Substitutions in an antibody against cytidine deaminase

Cytidine deaminase converts cytidine to uridine, and the version targeted here came from the Terrabacteria group. The site was a patch made largely of loops, with some helix. The binder was an antibody Fv, with heavy and light chains each numbered sequentially.

Target sequence: MLLDAARTAATHAYAPYSRFEVGAALSTPTGEVFTGCNVENASFGETICAERVAVTTMVAAGHRSIDAIAVVGSTDPCWPCGACRQVLAEFGCRRVIVDGPEGPMEMEFTDLLPHAFGGPA

Starting antibody: VH: EVQLVESGPALVKPTQTLTLTCSFSGFSLSTDPLLVSWIRQPPGKALEWLALITSVGDIEYITYSSSLKTRLTISKDTSKSQVVLTMTNMDPVDTATYYCARVRYLSGIKSIYIDLWGRGTLVTVSS VL: QPVLTQPPSASGTPGQRVTISCSGSSSNIGSNYVSWYQQVPGTAPKLLIYGNSKRPSGVPDRFSGSKSATSASLAISGLQSEDEADYYCAAWDSSDSDSTVFGGGTKLTVL

The predicted pose of the binder on its target:
């Protein structure tokens, strides 16, 4: 479910500098789904990762809590990077789902970032 | 084999303009994306970043060292598979080995690194 | 003036583990991934570590990298005489400079 939404979102990615198209789909505890894809920029500091696009879309729609997020790459499966893990932690992300070499893989978020800085108590 | 080769004058007089060319072999500058940087190293001293050119299709983005920005120009010539650096008003303190370098960008994490360095060209600024 | 701070020198004997530190700020190492370059005297630098801890093909696994907060570390285990070189850390700086910043370099001597 979330992985399919993430795969669809990845097809819209703008990634001419790395050639890695990434998609993300998150769900809220009440079942809303928000998607994003990476949007690269020639000025690298302006690049926005797929997870952040999904999170900012969620917040702009008035939601502030993440239940799960699925992340897929077009050529490589990928777990969220350290910076994106901290963004997900801010909004209480509980589960992360990725495409693995033998099918979907799921992990509790605390196993991915066991020593996260800050965020809601 | 993929190589970057710097070329230019070995000796430049103070106040003259330095022009350095980075030539590519084993790959094409028409291949998107293009990310090329210039770095220099004075004898016995640390590496100093000078400039980066990034391009995809018709989009170009260029950044320069803030301290040298008014003296530097970087450009590409796709037809010759070259990137060119120009540095005005050369001074003896600019004596250094100048490197061109291929830059990689790792998707989604803002990881930017140099995977291939040219062999370098020594430029001496002296009267 | 290098933006990233490295010790100017380090030393060890063959077989030992040596660690080279690299200290930066929130705008560079704190926000961006670190790379390390090895420079044997008289030669161009060579990529040793990228993405904080990844080794390119051909780099021995006795070289390892890590990052914590605004600092990074290069570790060389099983030190060998050919490891005698200068080592530079680098990171993209996300401040108004929008550039790569280097450390001042560490000269490693194998005793």
């Amino acid at each position: 479910m979330l992985l399919d939404a993430a795969r669809t979102a990845a097809t819209h990615a703008y990634a001419p500098y790395s050639r890695f198209e990434v998609g993300a789909a998150l769900s809220t505890p009440t079942g809303e789904v928000f998607t994003g894809c990476n949007v690269e920029n020639a000025s690298f500091g302006e690049t926005i990762c797929a997870e952040r696009v999904a999170v900012t879309t969620m917040v702009a729609a008035g939601h502030r809590s993440i239940d799960a997020i699925a992340v897929v790459g077009s050529t490589d499966p990928c777990w969220p990077c350290g910076a994106c893990r901290q963004v997900l932690a801010e909004f209480g992300c509980r589960r992360v789902i990725v495409d693995g070499p033998e099918g979907p893989m799921e992990m509790e978020f605390t196993d991915l970032l066991p020593h996260a800085f800050g965020g809601p108590a | 084999e993929v190589q970057l080769v710097e070329s230019g004058p070995a000796l430049v007089k103070p106040t003259q303009t330095l022009t350095l060319t980075c030539s590519f072999s084993g790959f094409s500058l028409s291949t998107d994306p293009l990310l090329v940087s210039w770095i220099r190293q004075p004898p016995g001293k640390a590496l100093e970043w000078l400039a980066l050119i990034t391009s995809v299709g018709d989009i170009e983005y260029i950044t320069y060292s803030s301290s040298l920005k008014t003296r530097l120009t970087i450009s590409k010539d796709t037809s010759k598979s070259q990137v060119v650096l120009t540095m005005t008003n050369m001074d003896p303190v600019d004596t250094a080995t100048y490197y061109c370098a291929r830059v990689r960008y790792l998707s989604g994490i803002k990881s930017i690194y140099i995977d291939l360095w040219g062999r370098g060209t020594l430029v001496t600024v002296s009267s | 003036q290098p933006v990233l701070t490295q010790p100017p020198s380090a030393s060890g004997t063959p077989g030992q583990r040596v660690t080279i530190s690299c200290s930066g700020s929130s705008s560079n190492i704190g926000s961006n991934y670190v790379s390390w370059y090895q420079q044997v005297p008289g030669t161009a630098p060579k990529l040793l570590i990228y993405g904080n801890s990844k080794r390119p093909s051909g780099v021995p696994d006795r070289f390892s990298g890590s990052k914590s907060a605004t600092s990074a570390s290069l570790a060389i285990s099983g030190l060998q005489s050919e490891d005698e070189a200068d080592y530079y850390c680098a990171a993209w700086d996300s401040s108004d400079s929008d550039s790569t910043v280097f450390g001042g370099g560490t000269k490693l001597t194998v005793l």

Antibody residues are labeled heavy or light throughout, and unlabeled residues belong to the target. At the start, side chains from both antibody chains surrounded the target's F44, while heavy P33, T54, V56 and Y105 rested against Y17. Each design was compared with the reference, meaning the best design up to that point. All structures and binding effects were computed, and none was tested experimentally.

Heavy D32Q + light Y33L appeared to compromise predicted binding. Heavy D32, in CDR-H1, had made a backbone hydrogen bond to R19, and light Y33, in CDR-L1, had grazed C81 and G82. The variant could not be placed reliably on the target, so its contacts were unknown. Removing a negative charge near an arginine may have hurt, but the two substitutions could not be separated. The starting antibody remained the reference.

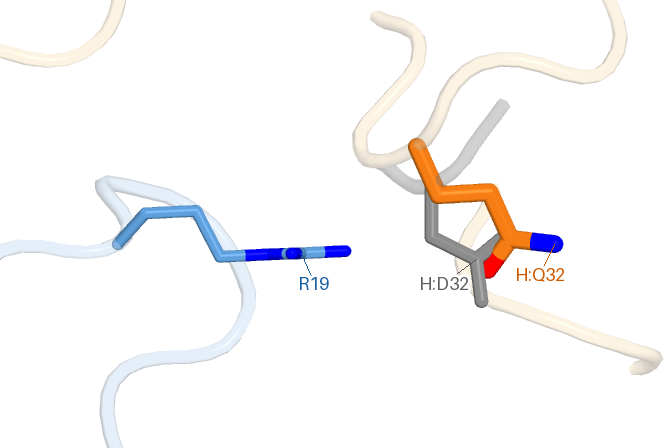
Heavy D32Q near R19, with the old side chain in gray, the new one in orange and the target in blue. Dashes in these pictures mark polar contacts in a single prediction; the description keeps to bonds found in a majority of the models.

Modeling heavy Y105F + G108R + K110F suggested better binding, and this design became the reference. All three positions lay in CDR-H3. The glycine had only brushed C81, whereas heavy R108 lay against F20, V22 and C78, formed a salt bridge with E51 and hydrogen-bonded to the W79 backbone. Arginine suits such a spot because its long stem can cover nonpolar groups while its charged tip reaches an acid.

Heavy F110 met F44 and G45, where the lysine had made no lasting contact. Heavy F105 kept E40, F44 and T47 but gave up Y17 and the tyrosine's hydrogen bond to T47, and heavy S107 lost its bond to N38. The new contacts probably outweighed these losses, though no single substitution could claim the gain.

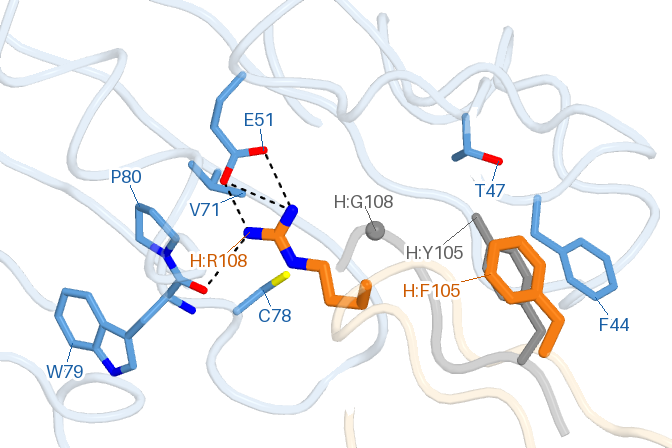
Heavy Y105F + G108R with target F44, T47, E51, C78 and W79.

Once heavy F105S + S107R was introduced, the predicted interaction was severely undermined. Heavy F105 had covered E40, F44 and T47, while heavy S107 had hydrogen-bonded to S18 and E40. No dependable binding position emerged. Removing a ring and crowding a small polar site were both plausible causes.

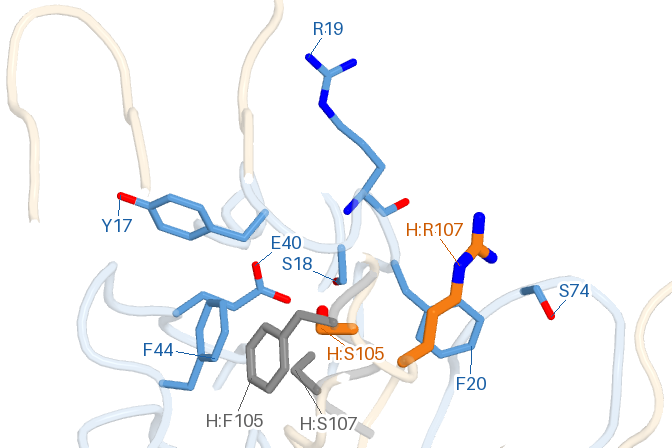
Heavy F105S + S107R, laid onto the earlier design's pose, near Y17, S18, E40 and F44.

With heavy D32S + F105L + F110L, predicted binding deteriorated sharply relative to the reference. Heavy D32 had by then formed a salt bridge with R19, and both phenylalanines had touched F44. Serine cannot supply the charge, and leucine offers less flat surface than a ring. The variant's placement was too uncertain to show which loss mattered.

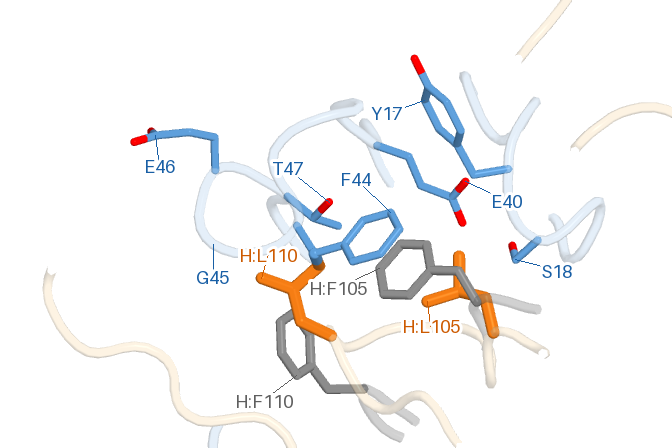
Heavy F105L + F110L near E40, F44, G45 and T47.

Light N32Y was predicted to raise affinity and was carried forward. The asparagine in CDR-L1 had no consistent partner, but the tyrosine settled against G45. Glycine leaves the backbone exposed, so a flat ring can approach closely, which may explain the benefit of this lone substitution. Elsewhere, heavy L52 gained F44 and heavy F110 gained T47, while heavy P33 lost P16 and heavy T54 lost A42 and F44.

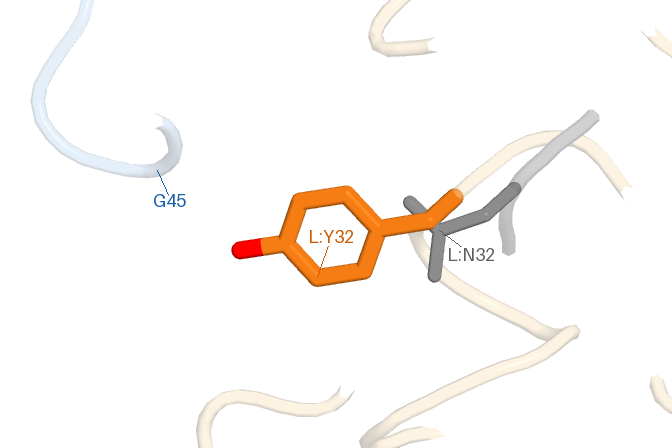
Light N32Y beside target G45.

Heavy T31I + I112L was strongly detrimental to modeled binding. Heavy T31, in CDR-H1, had made a backbone hydrogen bond to R19, which the isoleucine merely skimmed. Heavy L112, in CDR-H3, still reached F44 as its predecessor had, but heavy L52 lost F44 and heavy F110 lost G45. A backbone bond needs no particular side chain, so a small shift in the loops may have been responsible.

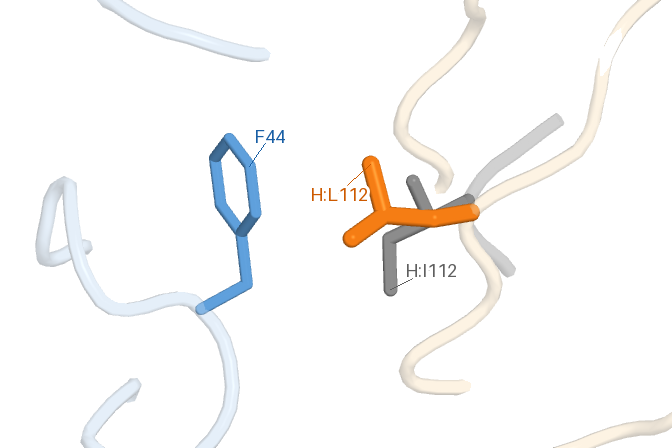
Heavy I112L beside target F44.

Heavy I114F appeared to compromise predicted binding badly. Neither residue at this CDR-H3 position made lasting contact with the target. Heavy T54 traded Y17 for F44 and a hydrogen bond to the A42 backbone, and light Y32 came away from G45. The larger ring may have disturbed the loop from within, although the contacts did not account for so large a drop.

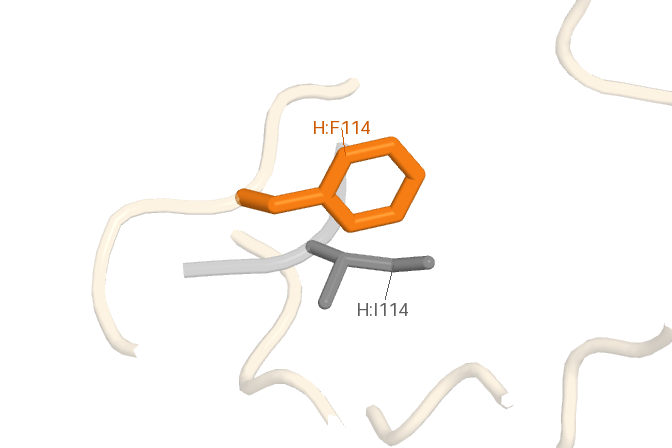
Heavy I114F, with no target residue close enough to draw.

The model of heavy F105L + R108S suggested poorer binding. Heavy S108 only grazed S18 and F20, giving up the arginine's salt bridge to E51, its bond to W79 and its nonpolar contacts. The antibody shifted, with heavy L105 now on Y17, S18 and F44, and heavy I109 taking over E40, F44 and T47. Heavy T31 and S107 lost their bonds to R19 and E40, and heavy L52 left F44. The rearrangement seemed to compensate only in part.

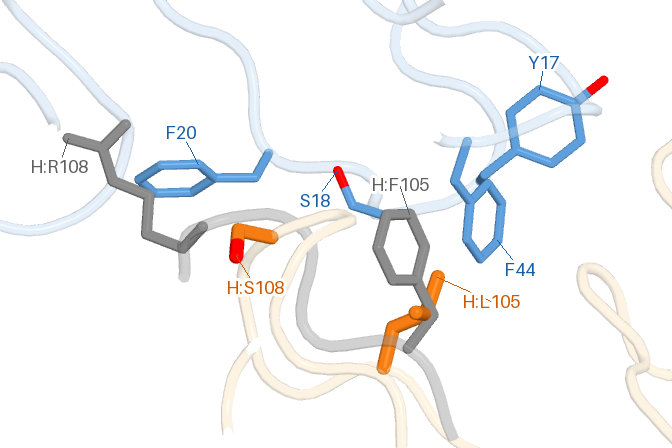
Heavy F105L + R108S near Y17, S18, F20 and F44, with the old binder laid onto the new pose.

After heavy L52F + T54P + Y61I + F105Y, the modeled interaction was much weaker. Heavy Y105 touched Y17, E40 and F44 and hydrogen-bonded to T47 and the F44 backbone. In CDR-H2, heavy F52 and P54 kept F44 and Y17 respectively, but heavy I61 held only A42, losing S43. Heavy T31 also lost its bond to R19. Extra hydrogen bonds did not rescue the design, perhaps because the proline or the loss of the heavy Y61 ring unsettled that loop.

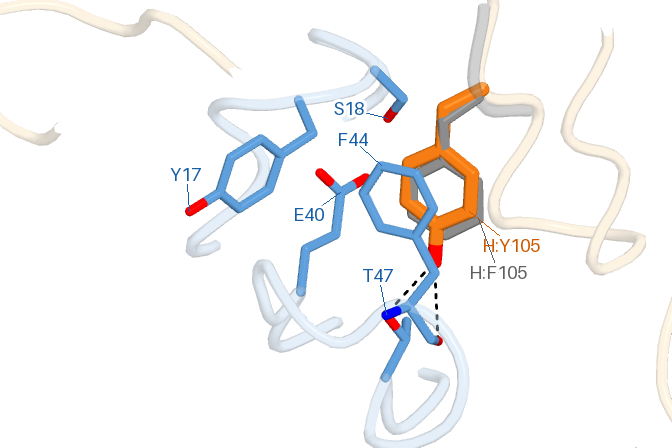
Heavy F105Y among Y17, S18, E40, F44 and T47.

Heavy T31Q + Y61S + S107K, combined with light D98S, left predicted binding far below the reference. Heavy K107 abandoned the serine's bonds to S18 and E40 for contacts with F20 and D76 and a bond to the P77 backbone. Heavy S61 bonded to the A42 backbone but lost S43, as did light S98 in CDR-L3, which only brushed G45. Heavy Q31 let go of R19, although heavy D32 picked up a backbone bond there. The antibody moved and heavy R108 lost C78, suggesting that the new contacts came at the expense of a better fit.

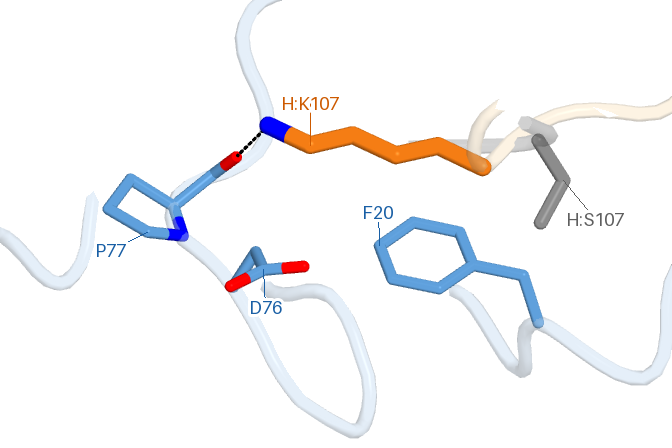
Heavy S107K near F20, D76 and P77, with the old binder laid onto the new pose.

Heavy D32H + Y61W + S107A was expected to lower affinity substantially. Heavy A107 still touched E40 but lacked the hydroxyl needed to bond with it or S18. Heavy W61 kept A42 and lost S43, while heavy H32 gave up the aspartate's faint contact with R19. Heavy R108 and I109 gained F117, which apparently did not make up for the missing polar contacts.

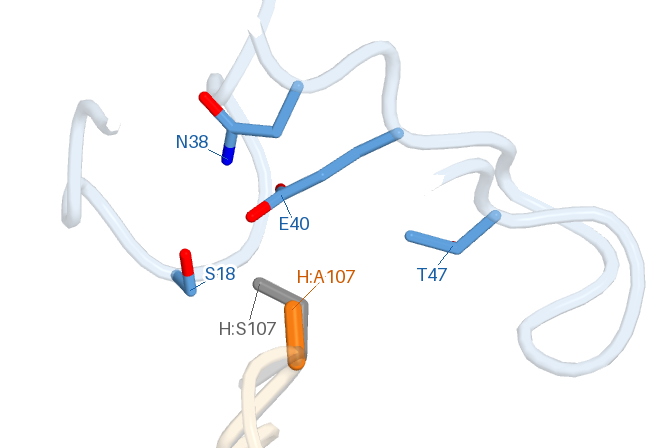
Heavy S107A near S18, N38, E40 and T47.

Heavy F105Q + R108L was highly detrimental in the prediction. It replaced the ring against E40, F44 and T47 with a polar side chain and removed the charge that had paired with E51. The model settled on no trustworthy arrangement, so the cost of each change remained unknown.

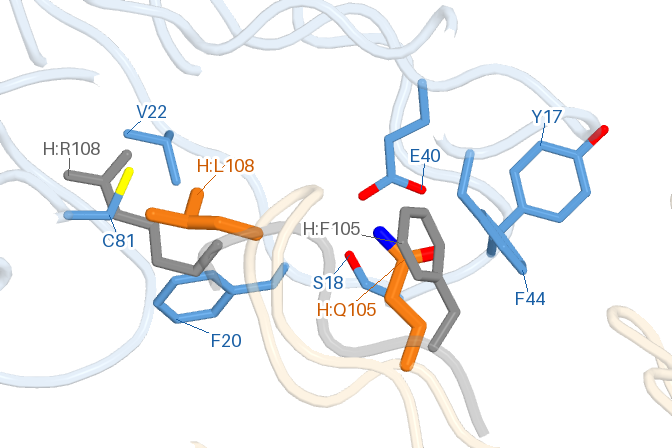
Heavy F105Q + R108L near F20, V22, E40 and F44.

Heavy I59L + F110G appeared to reduce modeled binding. Heavy I59, in CDR-H2, had skimmed Y14, Y17 and A42, and the leucine skimmed only Y17. Glycine turned the firm contacts of heavy F110 with G45 and T47 into glancing ones. Heavy F105 gained S18 and heavy S107 bonded to N38, but heavy R108 slipped off V22 and C78. A more flexible CDR-H3 may have seated the arginine less securely.

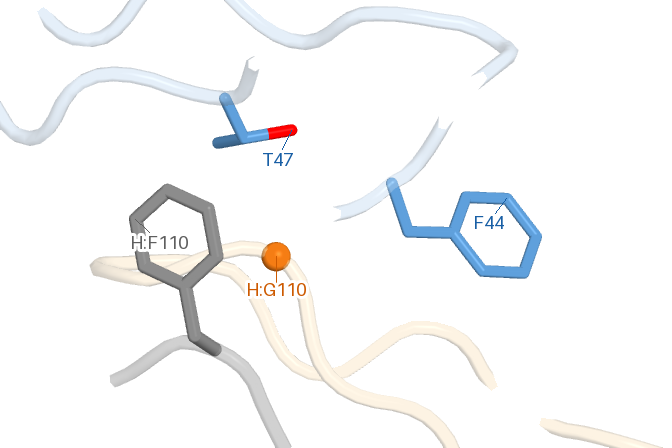
Heavy F110G near F44 and T47, with the old binder laid onto the new pose.

Modeling heavy L52R + R108I + F110S pointed to much poorer binding. Heavy I108 kept F20, V22 and C78 but could not bond to E51 or W79, hinting that nonpolar contact alone was insufficient there. The other changes clouded that reading, since heavy R52 brought a charge against F44 and heavy S110 left G45 and T47, only grazing C81. Light Y32 also lost G45, despite gains around heavy T54 and S107.

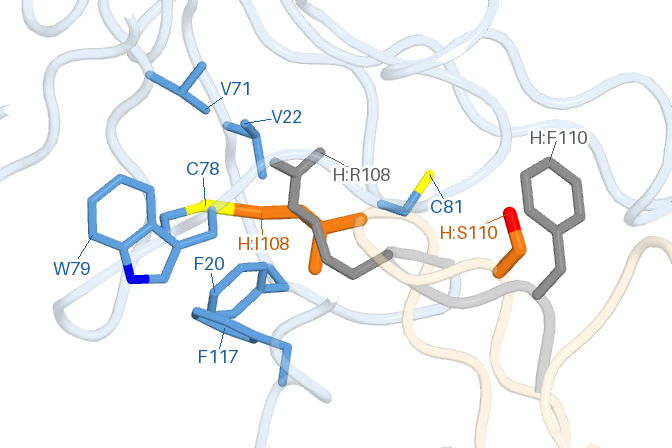
Heavy R108I + F110S near F20, V22, C78, W79 and C81.

Once heavy I109D + light Y33S was made, the predicted interaction strengthened, and this design became the reference. Neither the CDR-H3 position nor the CDR-L1 position touched the target consistently, before or after. Both became smaller and more polar, but the contacts offered no explanation for the gain.

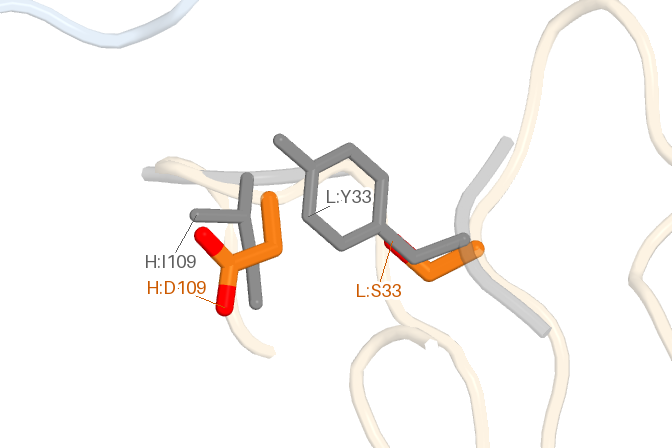
Heavy I109D + light Y33S, with no target residue close enough to draw.

With heavy V36L + T54S + V103I + F110M, predicted binding improved over the reference, and all four substitutions were kept. Heavy positions 36 and 103 stayed clear of the target. Heavy S54 only brushed Y17, where the threonine had rested firmly, and heavy M110 lightly touched F44 and G45 in place of the ring's hold on G45 and T47. Thinner contacts did not explain an improvement, so better packing within the antibody was only a possibility.

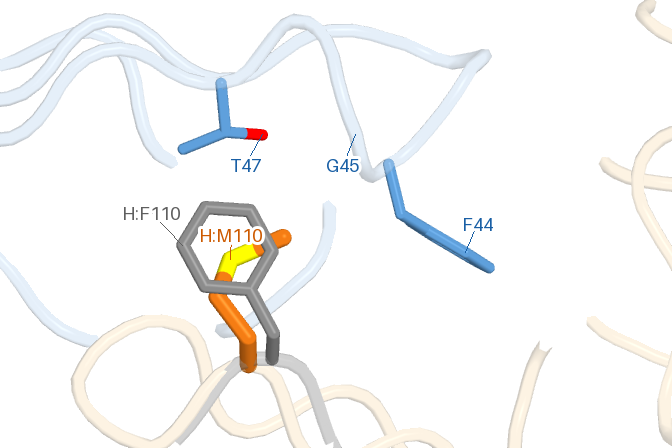
Heavy F110M near F44, G45 and T47.

That design was the best overall, with a confidently modeled interface and predicted binding far better than at the start. It carried heavy V36L + T54S + V103I + Y105F + G108R + I109D + K110M and light N32Y + Y33S.

Final antibody: VH: EVQLVESGPALVKPTQTLTLTCSFSGFSLSTDPLLLSWIRQPPGKALEWLALISSVGDIEYITYSSSLKTRLTISKDTSKSQVVLTMTNMDPVDTATYYCARIRFLSRDMSIYIDLWGRGTLVTVSS VL: QPVLTQPPSASGTPGQRVTISCSGSSSNIGSYSVSWYQQVPGTAPKLLIYGNSKRPSGVPDRFSGSKSATSASLAISGLQSEDEADYYCAAWDSSDSDSTVFGGGTKLTVL

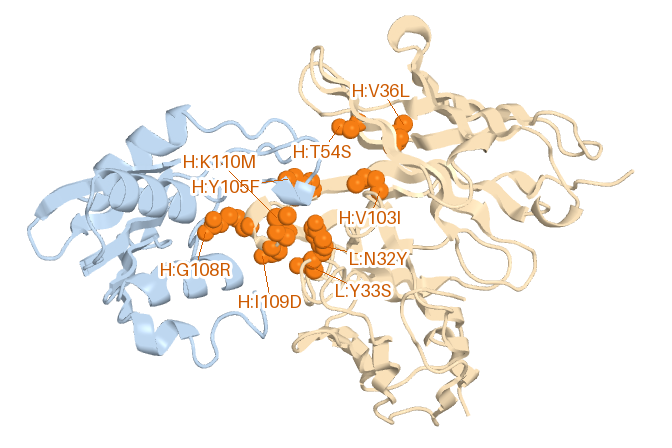
The final complex, with the target in pale blue, the binder in pale orange and side chains that differ from the start as orange spheres.

Taken together, the predictions favored a nonpolar collar around F44, built from heavy L35, F105 and I112 and light W92, with heavy P33 and V56 covering Y17. They favored arginine at heavy 108, reaching past V22 and C78 to E51 and the W79 backbone, and a small hydrogen-bonding serine at heavy 107 beside E40. Light Y32 supplied a ring against G45, heavy Y61 and light D98 held S43, and the backbones of R19's partner, heavy T31, and of target G119, met by light S53, added hydrogen bonds. Heavy 110 accommodated phenylalanine or methionine.

The predictions disfavored designs that removed the ring at heavy 105, replaced heavy R108, S107 or Y61, or put glycine or serine at heavy 110, although all of these came with other substitutions. The one isolated warning was against phenylalanine at heavy 114, which lowered predicted binding sharply without steadily touching the target.